# A nanobody on a charged strand and its neighboring helix

The most distinctive residue at this site is a leucine. It sits on a helix whose exposed face is otherwise mostly polar and charged, next to a β-strand rich in basic side chains. It offers a binder a small greasy foothold in a surface that otherwise calls for hydrogen bonds and matched charges.

The target is a DUF3861 domain-containing protein from Pseudomonadota, and the sequence used may be only one domain of it. The binder is a nanobody. Everything here is computed, the structures as well as the outcomes: the changes in binding are predictions, and none was measured.

Target sequence: MKPYTIEVQRLKSIRHDHHGLIEVSLDALVSARQAARDDSEAGVPSSCLSIPVEHARTLVLLLKQQLNELDKLNPRSRRSGRA

Starting nanobody: DVQLVESGGGLVQAGGSLRLSCAASGFTFSNYPMYWGRQAPGKGREWVSGIEAGGNYPAYASSVKGRFTISRDNAKNTLYLQMNNLKPEDTALYYCVKQEPVIEDGGDEIKIIEYWGQGTQVTVSS

The predicted pose of the binder on its target:
Amino acid sequence: MKPYTIEVQRLKSIRHDHHGLIEVSLDALVSARQAARDDSEAGVPSSCLSIPVEHARTLVLLLKQQLNELDKLNPRSRRSGRA
Amino acid sequence: DVQLVESGGGLVQAGGSLRLSCAASGFTFSNYPMYWGRQAPGKGREWVSGIEAGGNYPAYASSVKGRFTISRDNAKNTLYLQMNNLKPEDTALYYCVKQEPVIEDGGDEIKIIEYWGQGTQVTVSS
């Protein structure tokens, strides 16, 4: 599997699909990451998601809202929250 | 009504400098992150640099890092972009952008609506 660098340029939308996934639509610049020399280094690097801080703060709010909506659908653990 | 008015563009020689300004009104400027985008002829819109509401942790596209500096003055409702060591590939219409999350009907989705100014042209000659 090829590793990538994903430089987020803008967030466009977020949604949940009622099947356990939250999908974030965004624009990004995507480039392959080069592994170090084969068999002489620590192997293939992980993919990297690079997010400007201003977008990261927005994404946190969007995720919180989406998870709150999902919690309303499955309230079995929310009632006893640790206030 | 949200209004964003960019200014400070112009024609400069390669290696030159320009400072862009964006006057914002119609919303509480200090509560929102802001960014500069640009559109070169025949290309799509590109994110250039962004800054969070408090003015901390500015971020830059790799193509401009080290040459451009974003800042904001929340008391004056103004966003800035200092552009140094300009190159011909920086030629574009530059826009100030405000984002607003909007919940869609049904509650399953949030779309981010963007407000753009009219832009200010930057042209860098070699």

Residues are numbered sequentially along each chain, not by an antibody scheme.

The leucine is L62 of the target. In the starting model, the nanobody's CDR3 runs beside the target strand, with backbone hydrogen bonds from I110 to I14, I112 to K12 and D108 to H16. CDR1 and CDR2 cover the start of the helix, where Y35 packs against H55 and E52 forms a salt bridge with R57. Framework residue W47 contacts Q9, P52 and E54. This was the first working design.

## Beside L62 and the start of the helix

The variant G50F/I110L changed CDR2 and CDR3 together, and it scored far below the working design, which stayed as it was. G50 had only grazed E54 on the target, while I110 packed on I14, L62 and Q65. The model placed neither new side chain with confidence. One plausible reason is size, since F50 puts a large ring where there had been no side chain at all, but the pair cannot be separated.

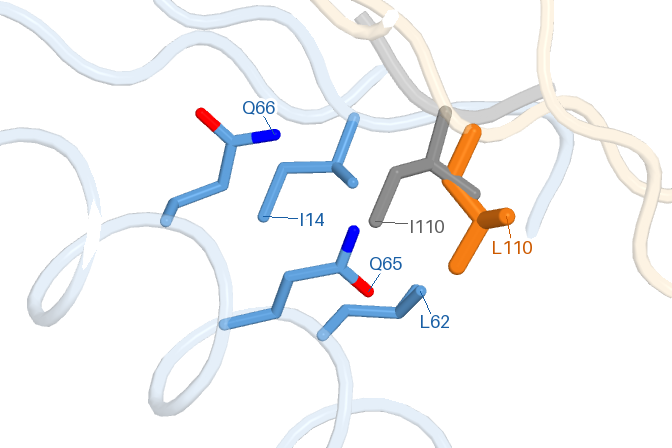
Close-up of I110L near target residues I14, L62, Q65 and Q66, with the old side chain in gray, the new one in orange and the target's residues in blue. Only one of the repeated predictions is pictured each time, with dashes for its possible hydrogen bonds; a bond that most other predictions lack is treated as absent in the text.

The variant E52D/I110A was predicted to be harmless, scoring about level with the working design, and it was not carried forward. D52 lost the salt bridge with R57 and came only marginally near E54. A110 kept its backbone pairing with I14 but gave up the side-chain packing. Meanwhile I103 and I112 of the binder both gained contact with L62, which may have made up for the smaller alanine.

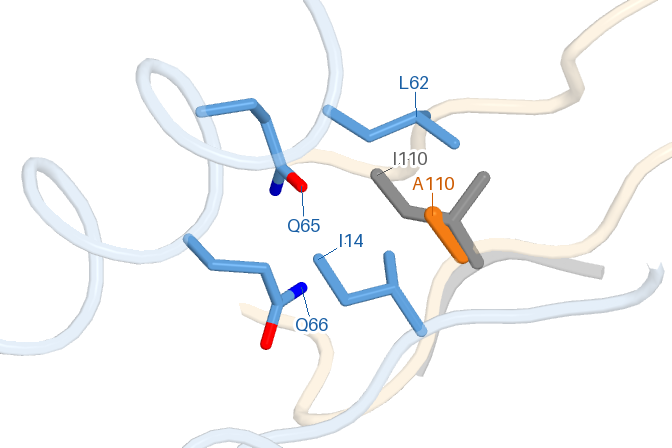
Close-up of I110A near target residues I14, L62, Q65 and Q66.

## CDR1 against H55

The variant Y35N/K111H was predicted to bind more weakly, so the working design was retained. Y35 had packed on the target's H55, whereas N35 made only slight contact with E54 and H55. W47 also lost its hydrogen bond to E54. In CDR3, H111 did pack on S13, where K111 had made only glancing contact with K12 and S13. The likely cost is the aromatic surface at position 35, which a small polar side chain cannot replace.

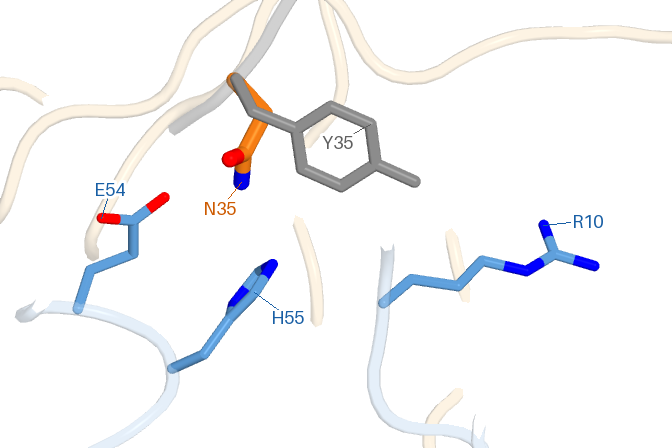
Close-up of Y35N near target residues R10, E54 and H55.

With Y35R/Q99R, the variant placed two arginines in this region, and it was predicted to be strongly harmful. The working design was unchanged. Q99, in CDR3, had lightly touched R10, L11 and H55, and Y35 had packed on H55. Neither arginine settled into a confident position. Added positive charge close to the target's R10 is a reasonable suspect, though the two mutations were never separated.

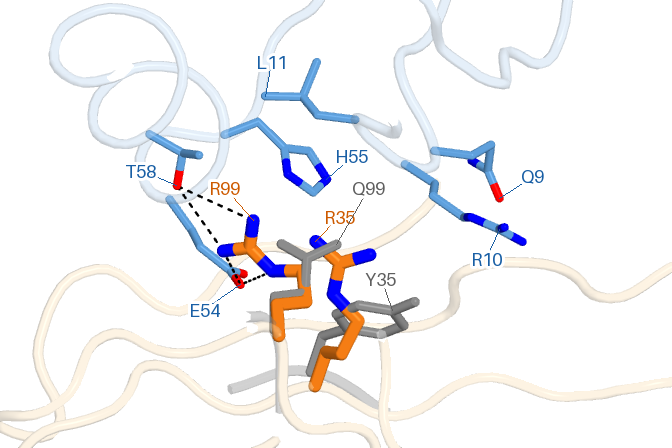
Close-up of Y35R and Q99R near target residues Q9, R10, L11, E54, H55 and T58.

## CDR2 over E54 and R57

The variant G50N/K111A scored far below the working design and was set aside. The old contacts hardly account for so large a drop: G50 only brushed E54, and K111 only brushed K12 and S13. No confident placement emerged for N50 or A111. As with phenylalanine, asparagine adds bulk at a position that had none, which may be the problem, but K111A changed at the same time.

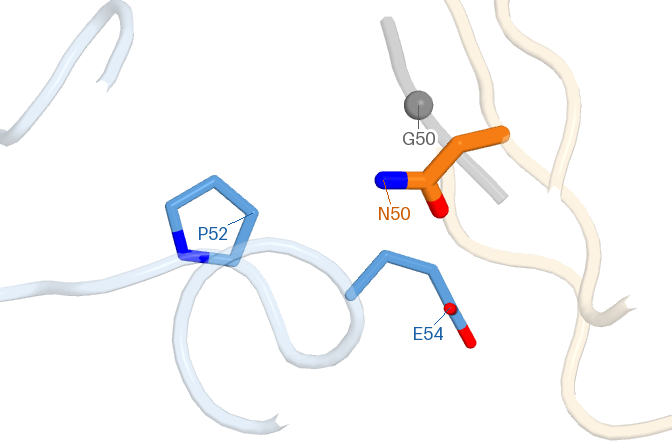
Close-up of G50N near target residues P52 and E54.

In E52S/E114D, the variant altered two acidic residues that each faced a target arginine, and it was predicted to bind much more weakly. The working design stood. E52 had paired with R57 and E114 with R10. Serine removes the charge, while aspartate keeps it on a shorter side chain, and neither was placed confidently. E52D had also lost the R57 salt bridge without an overall penalty, so that loss alone does not explain the result.

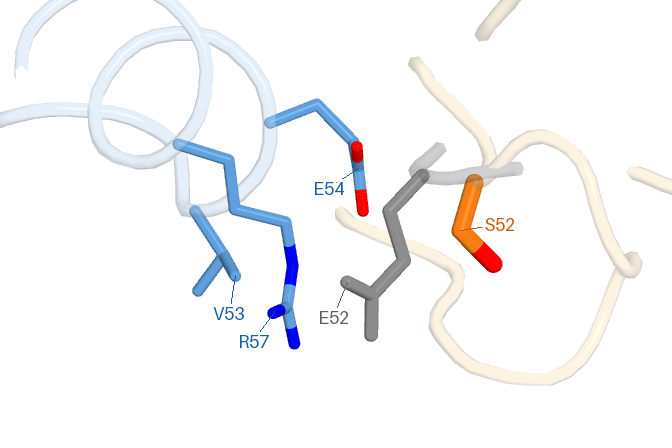
Close-up of E52S near target residues V53, E54 and R57.

## CDR3 along the strand

The variant G107S/D108N came out about level with the working design and was not adopted. S107 remained a marginal neighbor of H16, E69 and the helix glutamines. N108 kept the backbone pairing with H16 and still packed there, but it lost the hydrogen bonds D108 had made to H16 and H18. New packing of I112 on L62 and of E114 on R10 may have offset that.

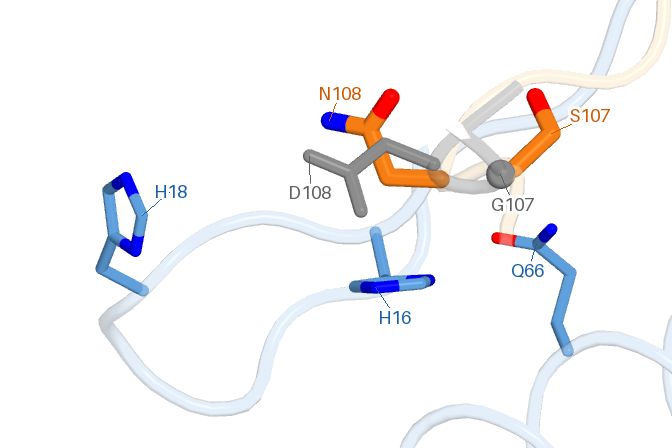
Close-up of D108N and G107S near target residues H16, H18 and Q66.

The variant K111Q/I112E was predicted to be very harmful, leaving the working design in place. I112 had packed on L11 and K12 while its backbone paired with K12; K111 had contributed little. The model found no confident position for Q111 or E112. A charged glutamate is a poor match for the nonpolar L11, which probably matters here.

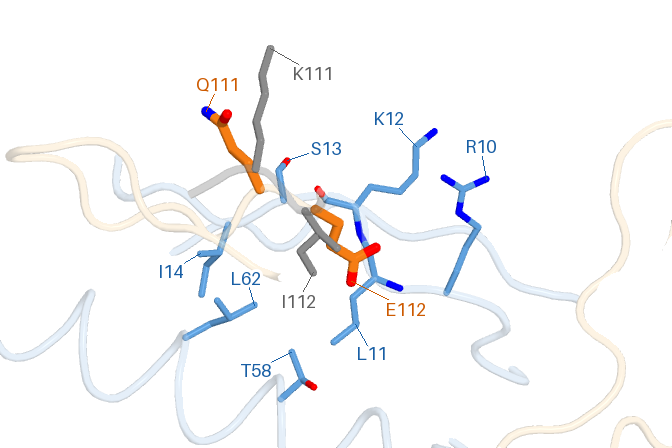
Close-up of I112E and K111Q, laid onto the earlier design's pose, near target residues R10, L11, K12, S13, I14, T58 and L62.

The variant Q99N/I112P also scored far below the working design, which was kept. Position 99 had made only light contact with R10, L11 and H55, so its old contacts say little. At position 112, proline tends to disrupt strand pairing of the kind I112 made with K12, and that is the likelier source of trouble. Neither new residue was confidently placed.

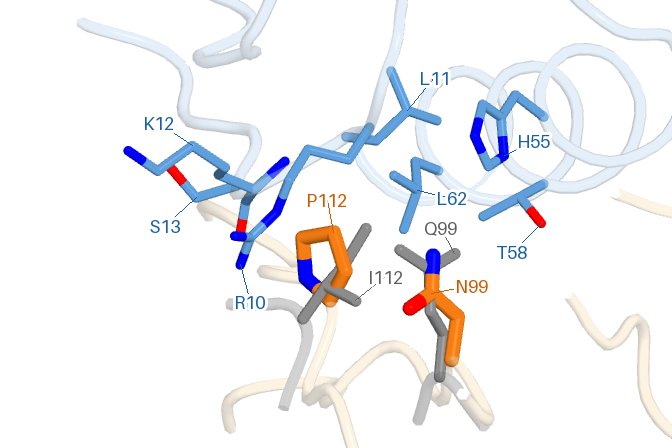
Close-up of I112P and Q99N, laid onto the earlier design's pose, near target residues R10, L11, K12, S13, H55, T58 and L62.

## CDR1 and CDR3 at either side of the helix

The variant Y35R/I112E joined two mutations already seen in other pairs, and it was predicted to bind far more weakly. The working design did not change. Y35's packing on H55 and I112's packing on L11 and K12 were both at stake, and neither replacement had a confident pose. Each swaps a largely nonpolar surface for a charge, a plausible shared fault, but this pairing cannot say which did more damage.

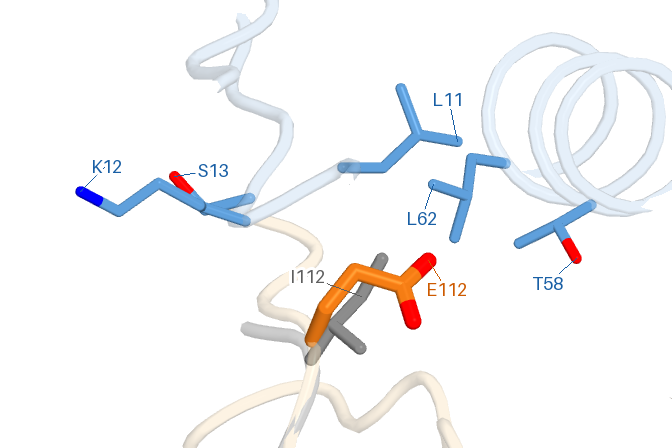
Close-up of I112E, laid onto the earlier design's pose, near target residues L11, K12, S13, T58 and L62.

The variant Y57W/E109Q was predicted to be neutral, and the working design was retained. In CDR2, W57 packed on V53 just as Y57 had. In CDR3, Q109 still packed on R15 despite losing the negative charge. The preserved contacts fit the flat outcome: one aromatic replaced another, and glutamine is close to glutamate in size.

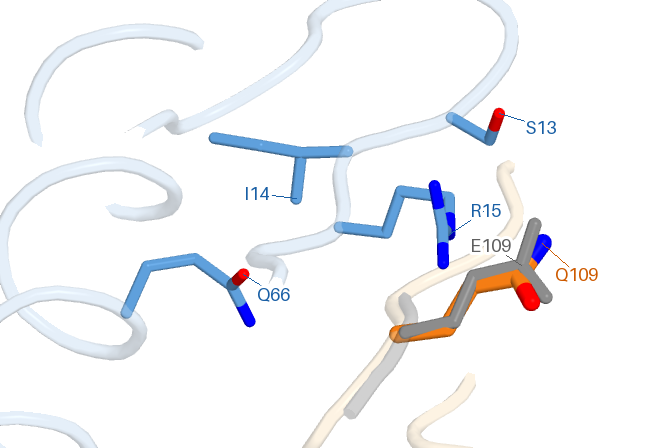
Close-up of E109Q near target residues S13, I14, R15 and Q66.

The variant Y35S/E109S scored below the working design and was not carried forward. S109 still packed on R15, but S35 had no steady contact with the target where Y35 had covered H55. Serine is too small to supply that aromatic surface, so position 35 is the more likely source of the loss, though not a proven one.

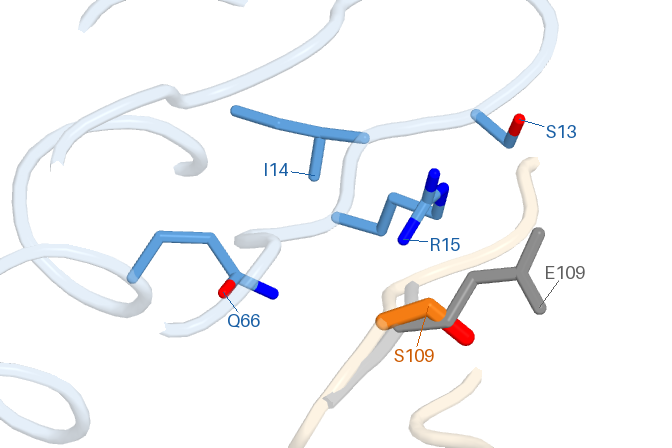
Close-up of E109S near target residues S13, I14, R15 and Q66.

## CDR2 and the two ends of CDR3

The variant G50T/I110H was predicted to be strongly harmful, and the working design remained. I110 had packed on I14, L62 and Q65, a contact that a more polar histidine may suit less well. G50T again added a side chain beside E54. Neither residue was modelled with confidence, and the blame cannot be divided.

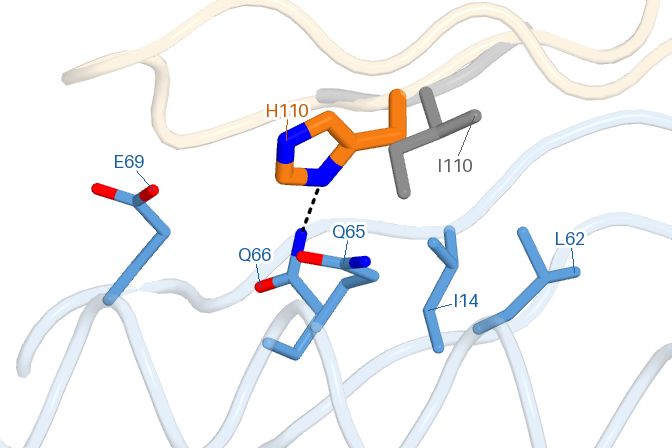
Close-up of I110H near target residues I14, L62, Q65, Q66 and E69.

The variant Y57D/D108Q was predicted to bind more tightly, and both mutations became part of the working design. D57 still packed on V53, so the contacts show no clear gain there. Q108 kept the backbone pairing with H16, and its side chain hydrogen-bonded to the backbone of H16, although contact with H18 was lost. E114 also gained packing on R10. The longer, uncharged glutamine may suit this edge of the strand, but the benefit belongs to the pair.

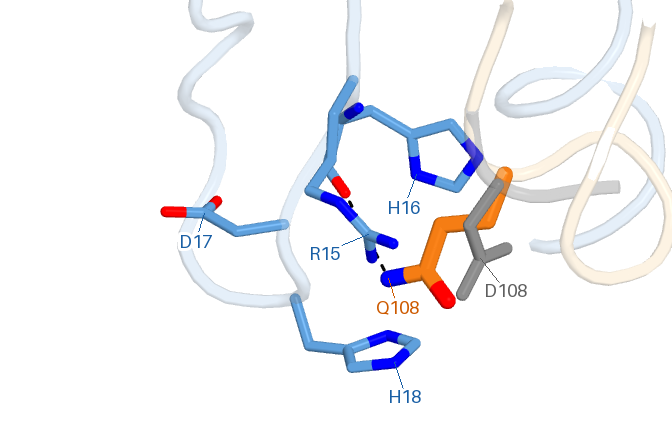
Close-up of D108Q near target residues R15, H16, D17 and H18.

## CDR3 from R15 to T58

The variant D105Y/Q108L, built on that new working design, was predicted to be harmful and was dropped. D105 had formed a salt bridge with R15, while Y105 had no steady contact with the target. L108 still packed on H16 but lost both the backbone pairing and the side-chain hydrogen bond. A nonpolar leucine cannot make that side-chain bond, and tyrosine lacks aspartate's charge, so either mutation could have contributed.

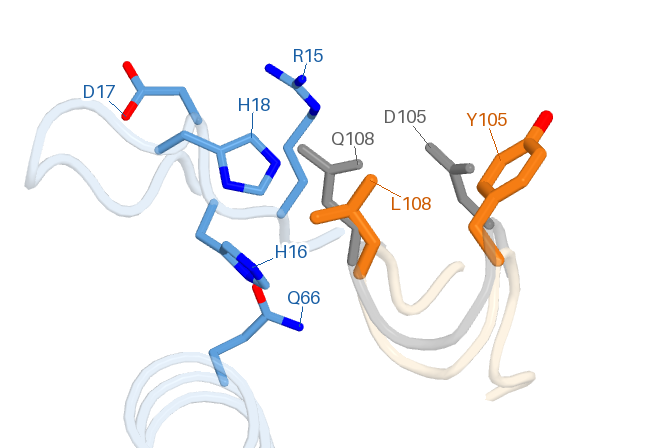
Close-up of Q108L and D105Y near target residues R15, H16, D17, H18 and Q66.

The variant Q99W/I110V scored above the working design, and both mutations were carried forward. Where Q99 had only skimmed the target, W99 packed on E54 and H55 and hydrogen-bonded to T58. V110 kept the packing on I14, L62 and Q65 along with the backbone pairing to I14. I112 also gained contact with L62. The broad aromatic surface of tryptophan is the likeliest reason, though I110V was not tested apart from it.

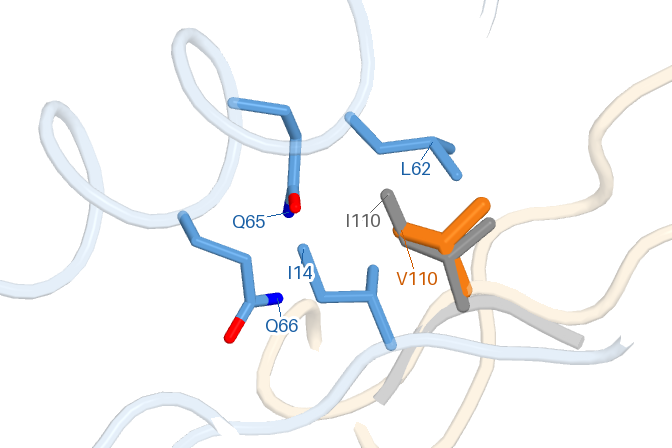
Close-up of I110V near target residues I14, L62, Q65 and Q66.

## The finished interface

That variant was the best of the run. It carries Y57D, Q99W, D108Q and I110V, and it is predicted to bind far more tightly than the starting nanobody. Confidence in its modelled interface is only moderate.

Final nanobody: DVQLVESGGGLVQAGGSLRLSCAASGFTFSNYPMYWGRQAPGKGREWVSGIEAGGNDPAYASSVKGRFTISRDNAKNTLYLQMNNLKPEDTALYYCVKWEPVIEDGGQEVKIIEYWGQGTQVTVSS

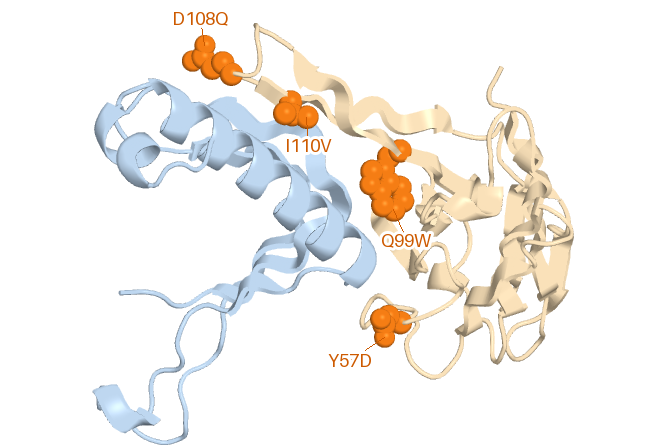
The whole final complex, with the target in pale blue, the binder in pale orange and the side chains that differ from the start as orange spheres.

## What this target wants from a binder

The predictions favor a CDR3 that pairs with the target strand through its backbone while its side chains meet both strand and helix. Position 112 appears to need a nonpolar residue compatible with strand pairing, because it packs on L11, K12 and L62; glutamate and proline appeared only in variants that scored far lower. Position 110 suits a compact nonpolar side chain against I14 and L62. Valine was in the best design and alanine was tolerated, while leucine and histidine were tried only alongside changes at G50.

Over H55, an aromatic residue at position 35 is favored: asparagine, serine and arginine all came with losses. Tryptophan at 99 adds a second aromatic contact there and reaches T58. Glycine looks best at 50, since phenylalanine, asparagine and threonine each accompanied a large drop, although always with a partner mutation.

The basic residues reward acids placed opposite them: D105 and E109 near R15, E114 near R10, and E52 near R57. The evidence for E52 is mixed, as aspartate was tolerated there. At 108, a polar residue that can hydrogen-bond around H16 is favored, with glutamine in the best design and asparagine neutral. Position 57 is more permissive, accepting tyrosine, tryptophan or aspartate beside V53.

The things to avoid are extra positive charge near R10, charge against L11, bulk at position 50, and small side chains where H55 needs covering. Because every variant changed two residues, these remain predicted preferences, and single mutations would be the clearest way to test them.